The site on this JmjC domain-containing protein poses a problem of mixed chemistry. Its strands and proline-rich loops set aromatic and aliphatic side chains beside acidic ones, and a binder that covers such a surface must make up for the water it strips from any polar group.

The target sequence: QQIIIVYILFLRPLSFLRGKILKKRFFIKDVCVYTLYFFGDNNFTEWGPLFQHYVPPPFRIPGTSPAYSFGIAGSGSGVPFHWHGPGFSEVIFGRKRWFLYPPDQTPHFHPNETTLAWLQHTYPTLPPALRPLECTLRPGEVLYFPDRWWHATLNLDTSVFISTFLG

The starting design, a 63-residue minibinder: MKFELILNEKELVKFIELFDKLTKKDKSDYWILVAKRDPDTRTYRVEFNDKEEFEKFKKALNK

Predicted starting complex, target first:
């Protein structure tokens, strides 16, 4: 955890404001990224400088302020199915698989199951009509998740990602 | 066969508003919205694999 904090301050050379990725990866090469998932609330005074260089997609909900969350997570990690308000998610490095269901199609999953376990044990048993919408999000791509859509994620690589929560 | 819209920031806002309306009204048209972002030009590329959906969005954005 302490190592991650130090090297996140070096993300500035990635030129997030311009969307370019400088391939000199001091943060990825200098960080021992394990099977560790770090993704949380924006209660980060130490994260504030990072976010001032991020230009989110332009969509806003009137009368709200967007919230940002930054994460670094290892291959095989992810977030099980859940839902919340709408937002965007962007991958800076790595690849992240997304599984989505509309609000009225509750996914079949076990609450204590990781996304990887769900993919290995539950997903193959689903009839085609009950399978999720899926995509793999890569650097340069941004996903919009609408209000109350169910989603689960699986990092296919060690991934660096930013989400914007609109409401 | 691919069909694509390249949207500036204002057009993306309109696109998302349309996408939200359609997902509330026509559940048979559920899809994932992923856009390729170009920060240098501030444009977003949305790809369709269905001509009818492409024409539907293209027409609606020009209103």
């Amino acid at each position: 955890q302490q190592i991650i904090i130090v090297y996140i301050l070096f993300l500035r050379p990635l030129s997030f404001l311009r969307g370019k990725i400088l391939k000199k990866r001091f943060f990825i090469k200098d960080v021992c990224v394990y099977t560790l998932y770090f993704f949380g609330d924006n209660n980060f005074t130490e994260w504030g400088p990072l976010f001032q260089h991020y230009v989110p997609p332009p969509f806003r909900i009137p009368g709200t302020s967007p919230a940002y969350s930054f994460g670094i997570a290892g291959s095989g990690s992810g977030v099980p199915f859940h839902w919340h308000g709408p937002g965007f998610s962007e991958v800076i490095f790595g690849r992240k698989r997304w599984f989505l269901y509309p609000p009225d199609q509750t996914p079949h999953f076990h609450p204590n199951e990781t996304t990887l376990a769900w993919l290995q044990h539950t997903y193959p048993t689903l009839p085609p009509a009950l399978r999720p919408l899926e995509c793999t999000l890569r650097p340069g791509e941004v996903l919009y998740f609408p209000d109350r859509w169910w989603h689960a994620t699986l990092n296919l690589d060690t991934s660096v990602f930013i989400s914007t929560f609109l409401g | 066969m691919k069909f694509e819209l390249i949207l500036n920031e204002k057009e993306l806002v309109k696109f998302i508003e349309l996408f939200d309306k359609l997902t509330k009204k026509d559940k048979s048209d559920y899809w994932i919205l992923v856009a390729k972002r170009d920060p240098d030009t501030r444009t977003y590329r949305v790809e369709f694999n269905d001509k009818e959906e492409f024409e539907k969005f293209k027409k609606a954005l020009n209103k």

Every structure and outcome here was computed, with nothing measured in a lab. Each mutant introduced one or more swaps into the best binder so far, called the template.

## Mutant 1: Tyr30→Phe

Introduced into the template, Tyr30→Phe made little difference to predicted binding and was not kept. Either ring at this loop position lay against target Pro102 and Trp149, suggesting that the hydroxyl added little.

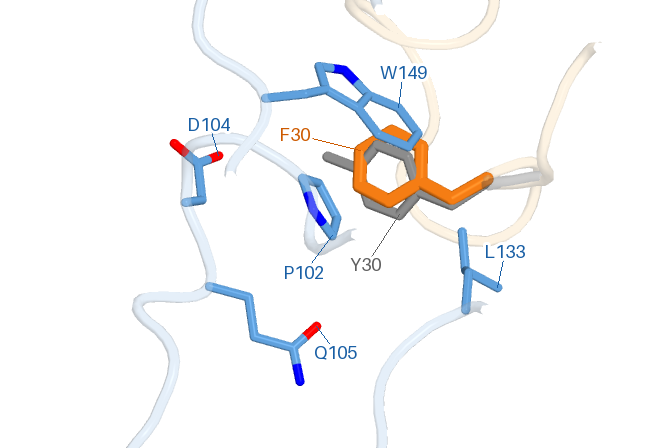
Tyr30→Phe, with the old side chain gray, the new one orange, and target residues including Pro102 and Trp149 blue. Throughout, dashed lines are the polar contacts of just the one model drawn; the description keeps to bonds found in a majority of the models.

## Mutant 2: Phe19→His, Ala35→Pro, Arg37→Tyr

Upon Phe19→His, Ala35→Pro and Arg37→Tyr, the complex was predicted to form far less readily, and the template stood. No reliable pose emerged. Phe19 had touched target Tyr144, Ala35 had made a backbone hydrogen bond with target Val142, and Arg37 had formed a salt bridge with target Glu90. Proline lacks an amide hydrogen and tyrosine a positive charge, so both were plausible causes, though no swap was isolated.

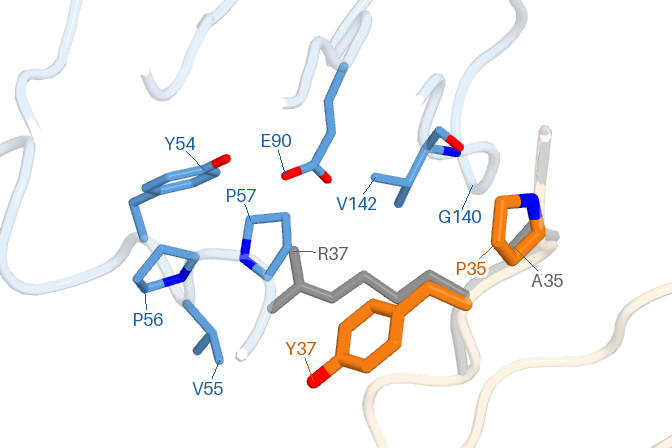
Arg37→Tyr and Ala35→Pro among target residues including Val55, Glu90, Gly140 and Val142.

## Mutant 3: Glu17→Pro

By the model's reckoning, the Glu17→Pro mutant was a far stronger binder, and it became the template. Glutamate, in the first helix, had only grazed target Phe59, whereas proline settled against it. A compact nonpolar ring probably suited that aromatic neighbor, despite proline's usual cost in a helix.

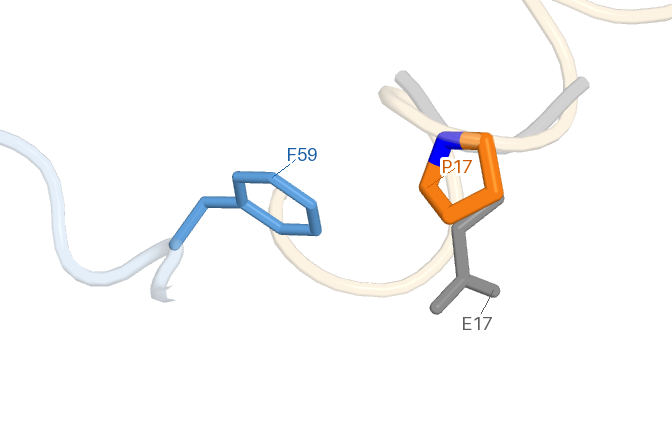
Glu17→Pro beside target Phe59.

## Mutant 4: Asp20→Glu

Modeling suggested that, upon Asp20→Glu, the binder lost affinity, so Asp20 stayed. Both acids reached from the first helix to touch and hydrogen-bond with target Tyr144. The contacts did not explain the loss, though a longer, more flexible side chain may have cost more to hold in place.

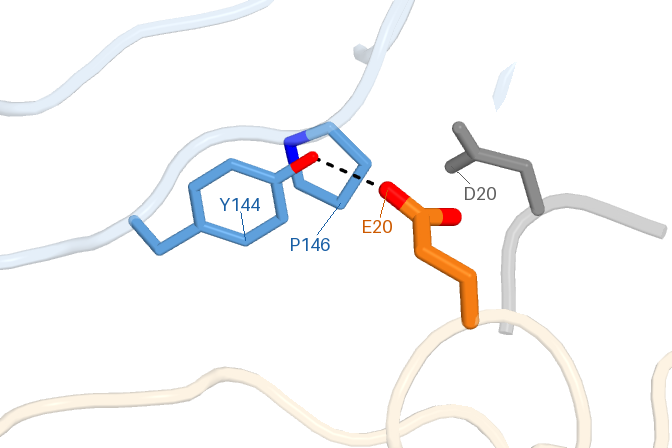
Asp20→Glu near target Tyr144 and Pro146.

## Mutant 5: Ile16→Leu

Swapped into the template, Ile16→Leu severely impaired predicted binding and was dropped. Both isomers met target Phe59, Phe88 and Tyr144 from the first helix. Elsewhere, binder Arg37 gained contact with target Pro56, and binder Tyr44 lost target Val142. With the local partners unchanged, the cause was unclear, but isoleucine's branching may have fitted this aromatic cluster better.

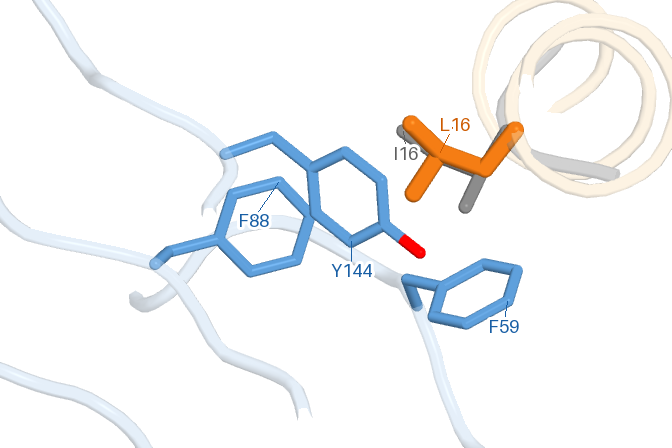
Ile16→Leu with target Phe59, Phe88 and Tyr144.

## Mutant 6: Phe19→Tyr

Upon Phe19→Tyr, the complex was expected to form far more readily, and the swap was carried forward. This helix residue rested on target Tyr144 before and after. No hydrogen bond to the target appeared for the added hydroxyl, leaving the large gain unexplained.

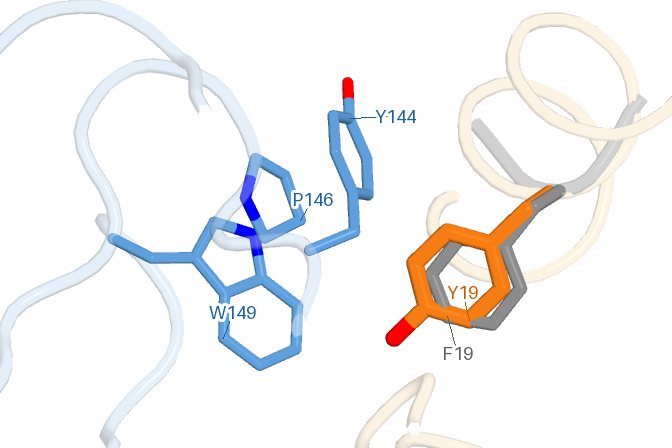
Phe19→Tyr beside target Tyr144, Pro146 and Trp149.

## Mutant 7: Ile32→Gln

The model judged the Ile32→Gln mutant a far weaker binder, and the template was retained. From its loop, Ile32 had nestled among target Leu100, Leu133, Glu134, Cys135 and Leu143. Glutamine kept only the packing against target Cys135 and added a hydrogen bond to the backbone of target Glu134. That bond apparently could not repay the lost contact with the leucines.

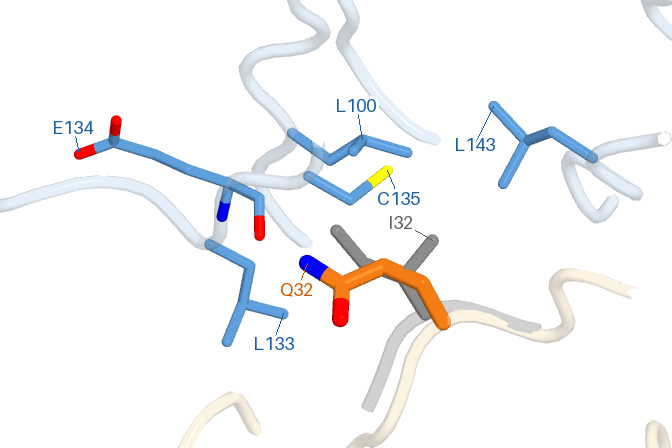
Ile32→Gln among target Leu100, Leu133, Glu134, Cys135 and Leu143.

## Mutant 8: Tyr30→Pro, Ala35→Leu, Pro39→Tyr

Modeling suggested that, with Tyr30→Pro, Ala35→Leu and Pro39→Tyr together, the binder gained affinity, and all three entered the template. Pro30 stayed on target Pro102 and traded target Trp149 for Leu133. Leu35, in the second strand, preserved the backbone bond to target Val142 and reached target Phe88. Tyr39 hydrogen-bonded to target Glu90 from a loop position that had lacked a lasting contact.

Nearby, binder Lys36 picked up target Glu141, binder Val34 lost target Glu141 and Leu143, and binder Tyr44 lost target Val142. The added nonpolar contact or the new hydrogen bond could have helped, but no single swap could be credited.

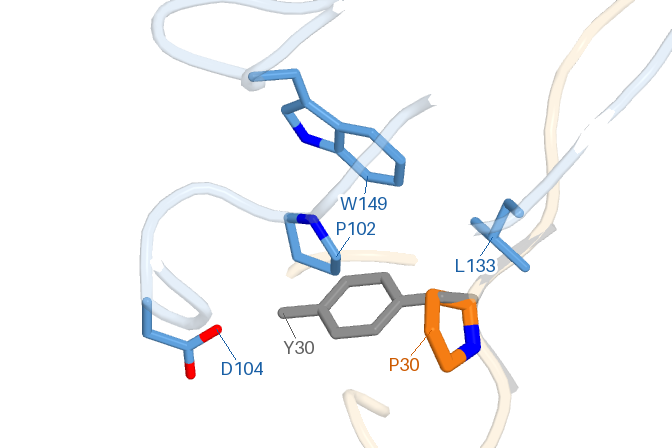
Tyr30→Pro with target Pro102, Asp104, Leu133 and Trp149.

## Mutant 9: Ile32→Glu

Placed in the template, Ile32→Glu sharply weakened predicted binding and was discarded. Of isoleucine's target partners only Cys135 remained, and binder Leu35 came away from target Phe88. As with glutamine, a polar group seemed ill suited to this leucine-lined patch, where burying a charge would be costly.

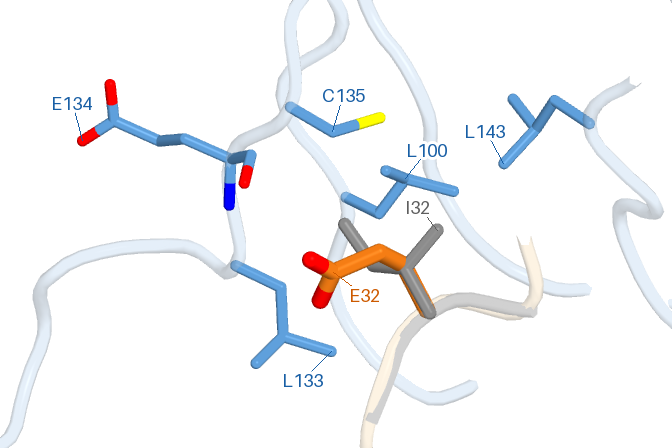
Ile32→Glu among target Leu100, Leu133, Glu134, Cys135 and Leu143.

## Mutant 10: Glu9→Asp

Upon Glu9→Asp, the complex was predicted to form about as readily, and Glu9 remained. The shorter acid still touched target Pro58 from the first helix, so length seemed to matter little here.

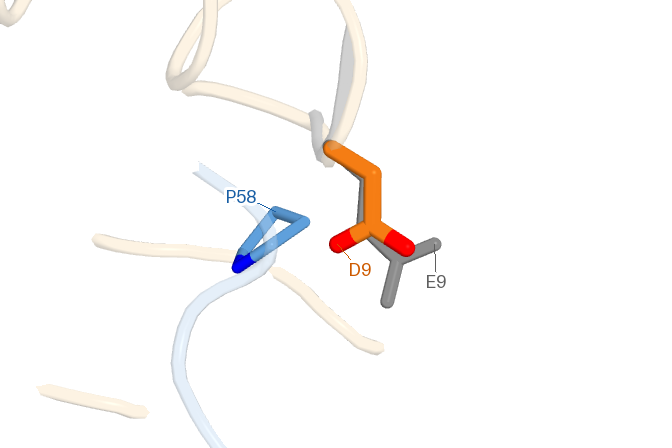
Glu9→Asp beside target Pro58.

## Mutant 11: Thr23→Leu, Trp31→Val, Ile32→Glu

By the model's estimate, the mutant carrying Thr23→Leu, Trp31→Val and Ile32→Glu was a far weaker binder, and it was set aside. It could not be placed on the target with confidence. Thr23 had made no stable contact, and Trp31 had only brushed target Leu133 and Trp149. Ile32→Glu, already damaging alone, could have accounted for the loss.

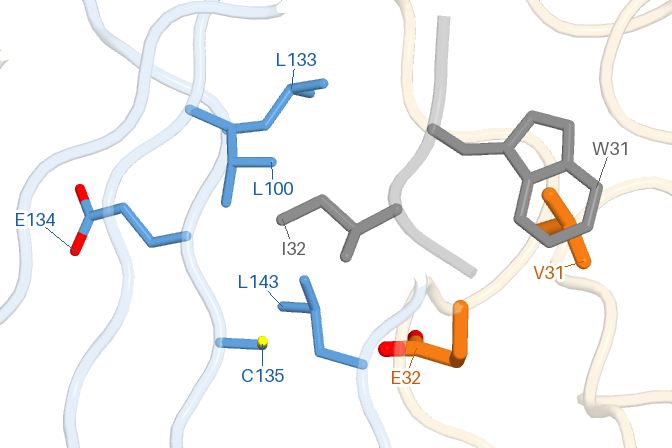
Ile32→Glu and Trp31→Val overlaid on the template's pose, near target residues including Leu100, Leu133 and Leu143.

## Mutant 12: Leu35→Tyr

Modeling indicated that, upon Leu35→Tyr, the binder lost affinity, so leucine was kept. Tyrosine maintained the contact with target Phe88 and the backbone bond to target Val142, and also leaned on that valine. The added contact brought no benefit, perhaps because the larger, more polar ring fitted this nonpolar spot less comfortably.

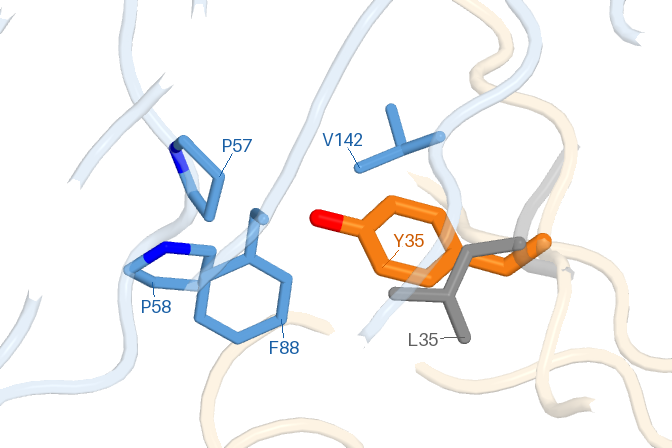
Leu35→Tyr with target Pro57, Pro58, Phe88 and Val142.

## Mutant 13: Val13→Ala

Swapped into the template, Val13→Ala left predicted binding about the same and was not adopted. Valine had rested on target Pro58 and Phe59, which alanine scarcely reached. That helix contact apparently contributed little.

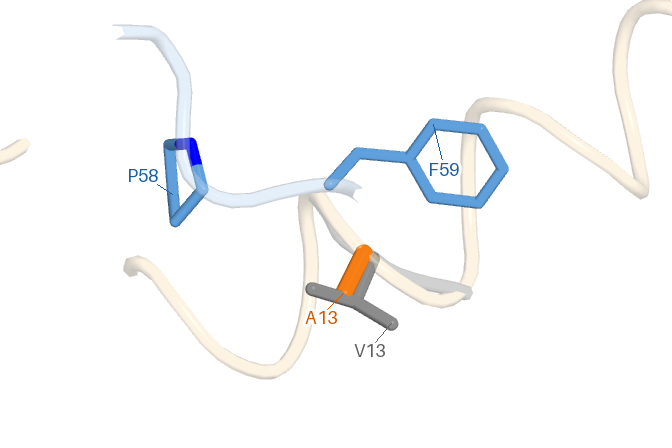
Val13→Ala beside target Pro58 and Phe59.

## Mutant 14: Glu9→Asp, Thr23→Leu, Ile32→Glu

Upon Glu9→Asp, Thr23→Leu and Ile32→Glu, the modeled complex formed far less readily, and the template stood. Asp9 held on to target Pro58, and Leu23 reached from the helix to target Trp149. However, Glu32 made no lasting contact, and binder Pro30 lost target Pro102. Given the single swaps, Ile32→Glu was the likeliest cause.

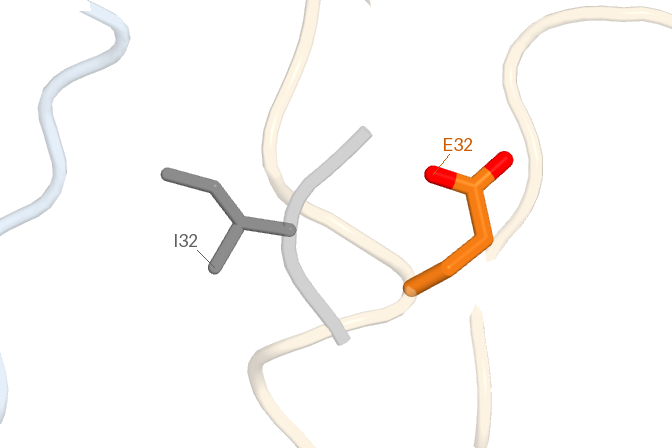
Ile32→Glu, with the template overlaid on the mutant's pose and no target residue close enough to draw.

## Mutant 15: Phe3→Tyr

By the model's reckoning, the Phe3→Tyr mutant was about as good a binder as the template, which stayed unchanged. Neither ring engaged the target from this position in the first strand, consistent with the neutral result.

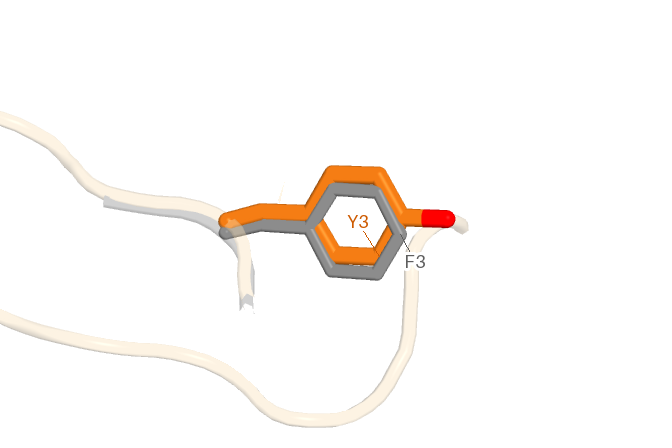
Phe3→Tyr, with no target residue near enough to show.

## Mutant 16: Leu33→Ser, Val34→Glu, Tyr39→Trp

Modeling suggested that, upon Leu33→Ser, Val34→Glu and Tyr39→Trp, the binder lost much of its affinity, and none was kept. No dependable pose was found. Leu33 had lain against target Tyr144 and paired with its backbone, Val34 had touched target Leu137, and Tyr39 had hydrogen-bonded to target Glu90. Losing nonpolar packing or the tyrosine hydroxyl could have hurt, but the effects were inseparable.

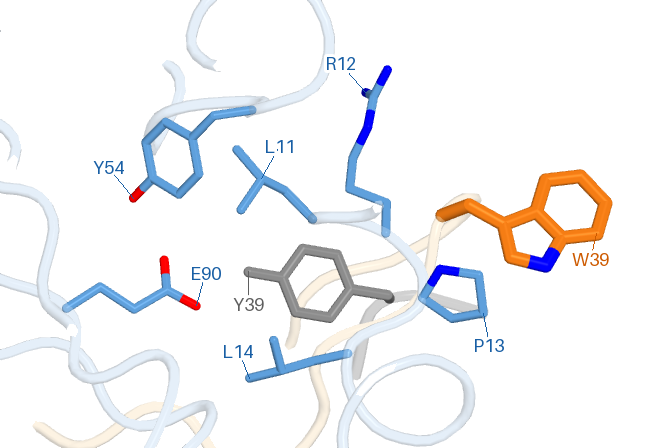
Tyr39→Trp overlaid on the template's pose, near target residues including Arg12, Tyr54 and Glu90.

## Mutant 17: Glu9→Leu

Introduced into the template, Glu9→Leu greatly impaired predicted binding and was rejected. Glu9 had touched target Pro58, but the mutant's placement was too uncertain for contacts to explain the loss. Since aspartate had been tolerated, the position may have needed an acidic or at least polar side chain.

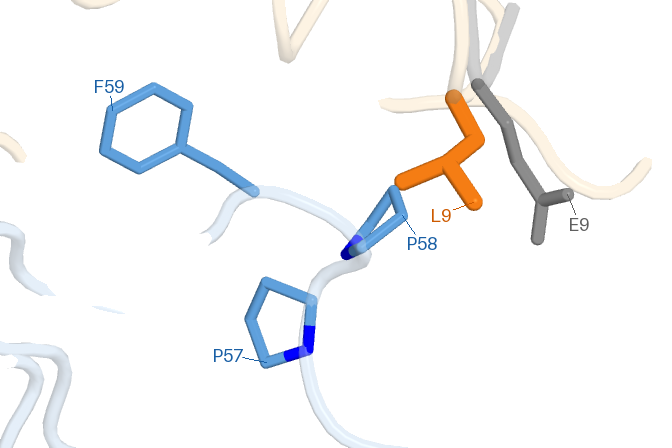
Glu9→Leu overlaid on the template's pose, beside target Pro57, Pro58 and Phe59.

## The resulting design

The best design overall: MKFELILNEKELVKFIPLYDKLTKKDKSDPWILVLKRDYDTRTYRVEFNDKEEFEKFKKALNK

It carried Glu17→Pro, Phe19→Tyr, Tyr30→Pro, Ala35→Leu and Pro39→Tyr. It was predicted to bind far better than the starting design, through a confidently modeled interface.

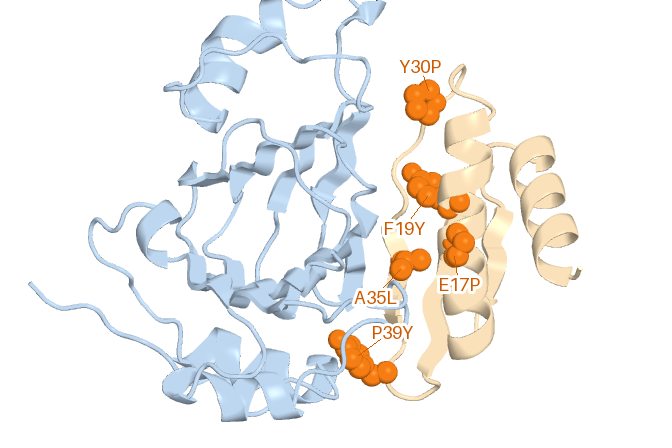
The whole final complex, with the target pale blue, the binder pale orange, and side chains that differ from the start as orange spheres.

Along the binder's first helix, the predictions favored Ile16 against target Phe59, Phe88 and Tyr144, Pro17 on target Phe59, and Tyr19 and the short acid Asp20 on target Tyr144. Either acid served at binder position 9, while positions 3 and 13 tolerated the modest swaps tried.

In the following loop and strand, they favored nonpolar Ile32 in the target's leucine patch. The best design also kept backbone hydrogen bonds from Leu33, Leu35 and Arg37 to target Tyr144, Val142 and Gly140, respectively, and Arg37's salt bridge to target Glu90. Binder Pro30, Leu35 and Tyr39 were favored as a group.

The predictions argued against glutamine or glutamate at binder position 32, leucine at 9 or 16, glutamate at 20 and tyrosine at 35. Proline at 35, polar residues at 33 and 34, and removal of Arg37 also looked risky, although each was tried only in combination.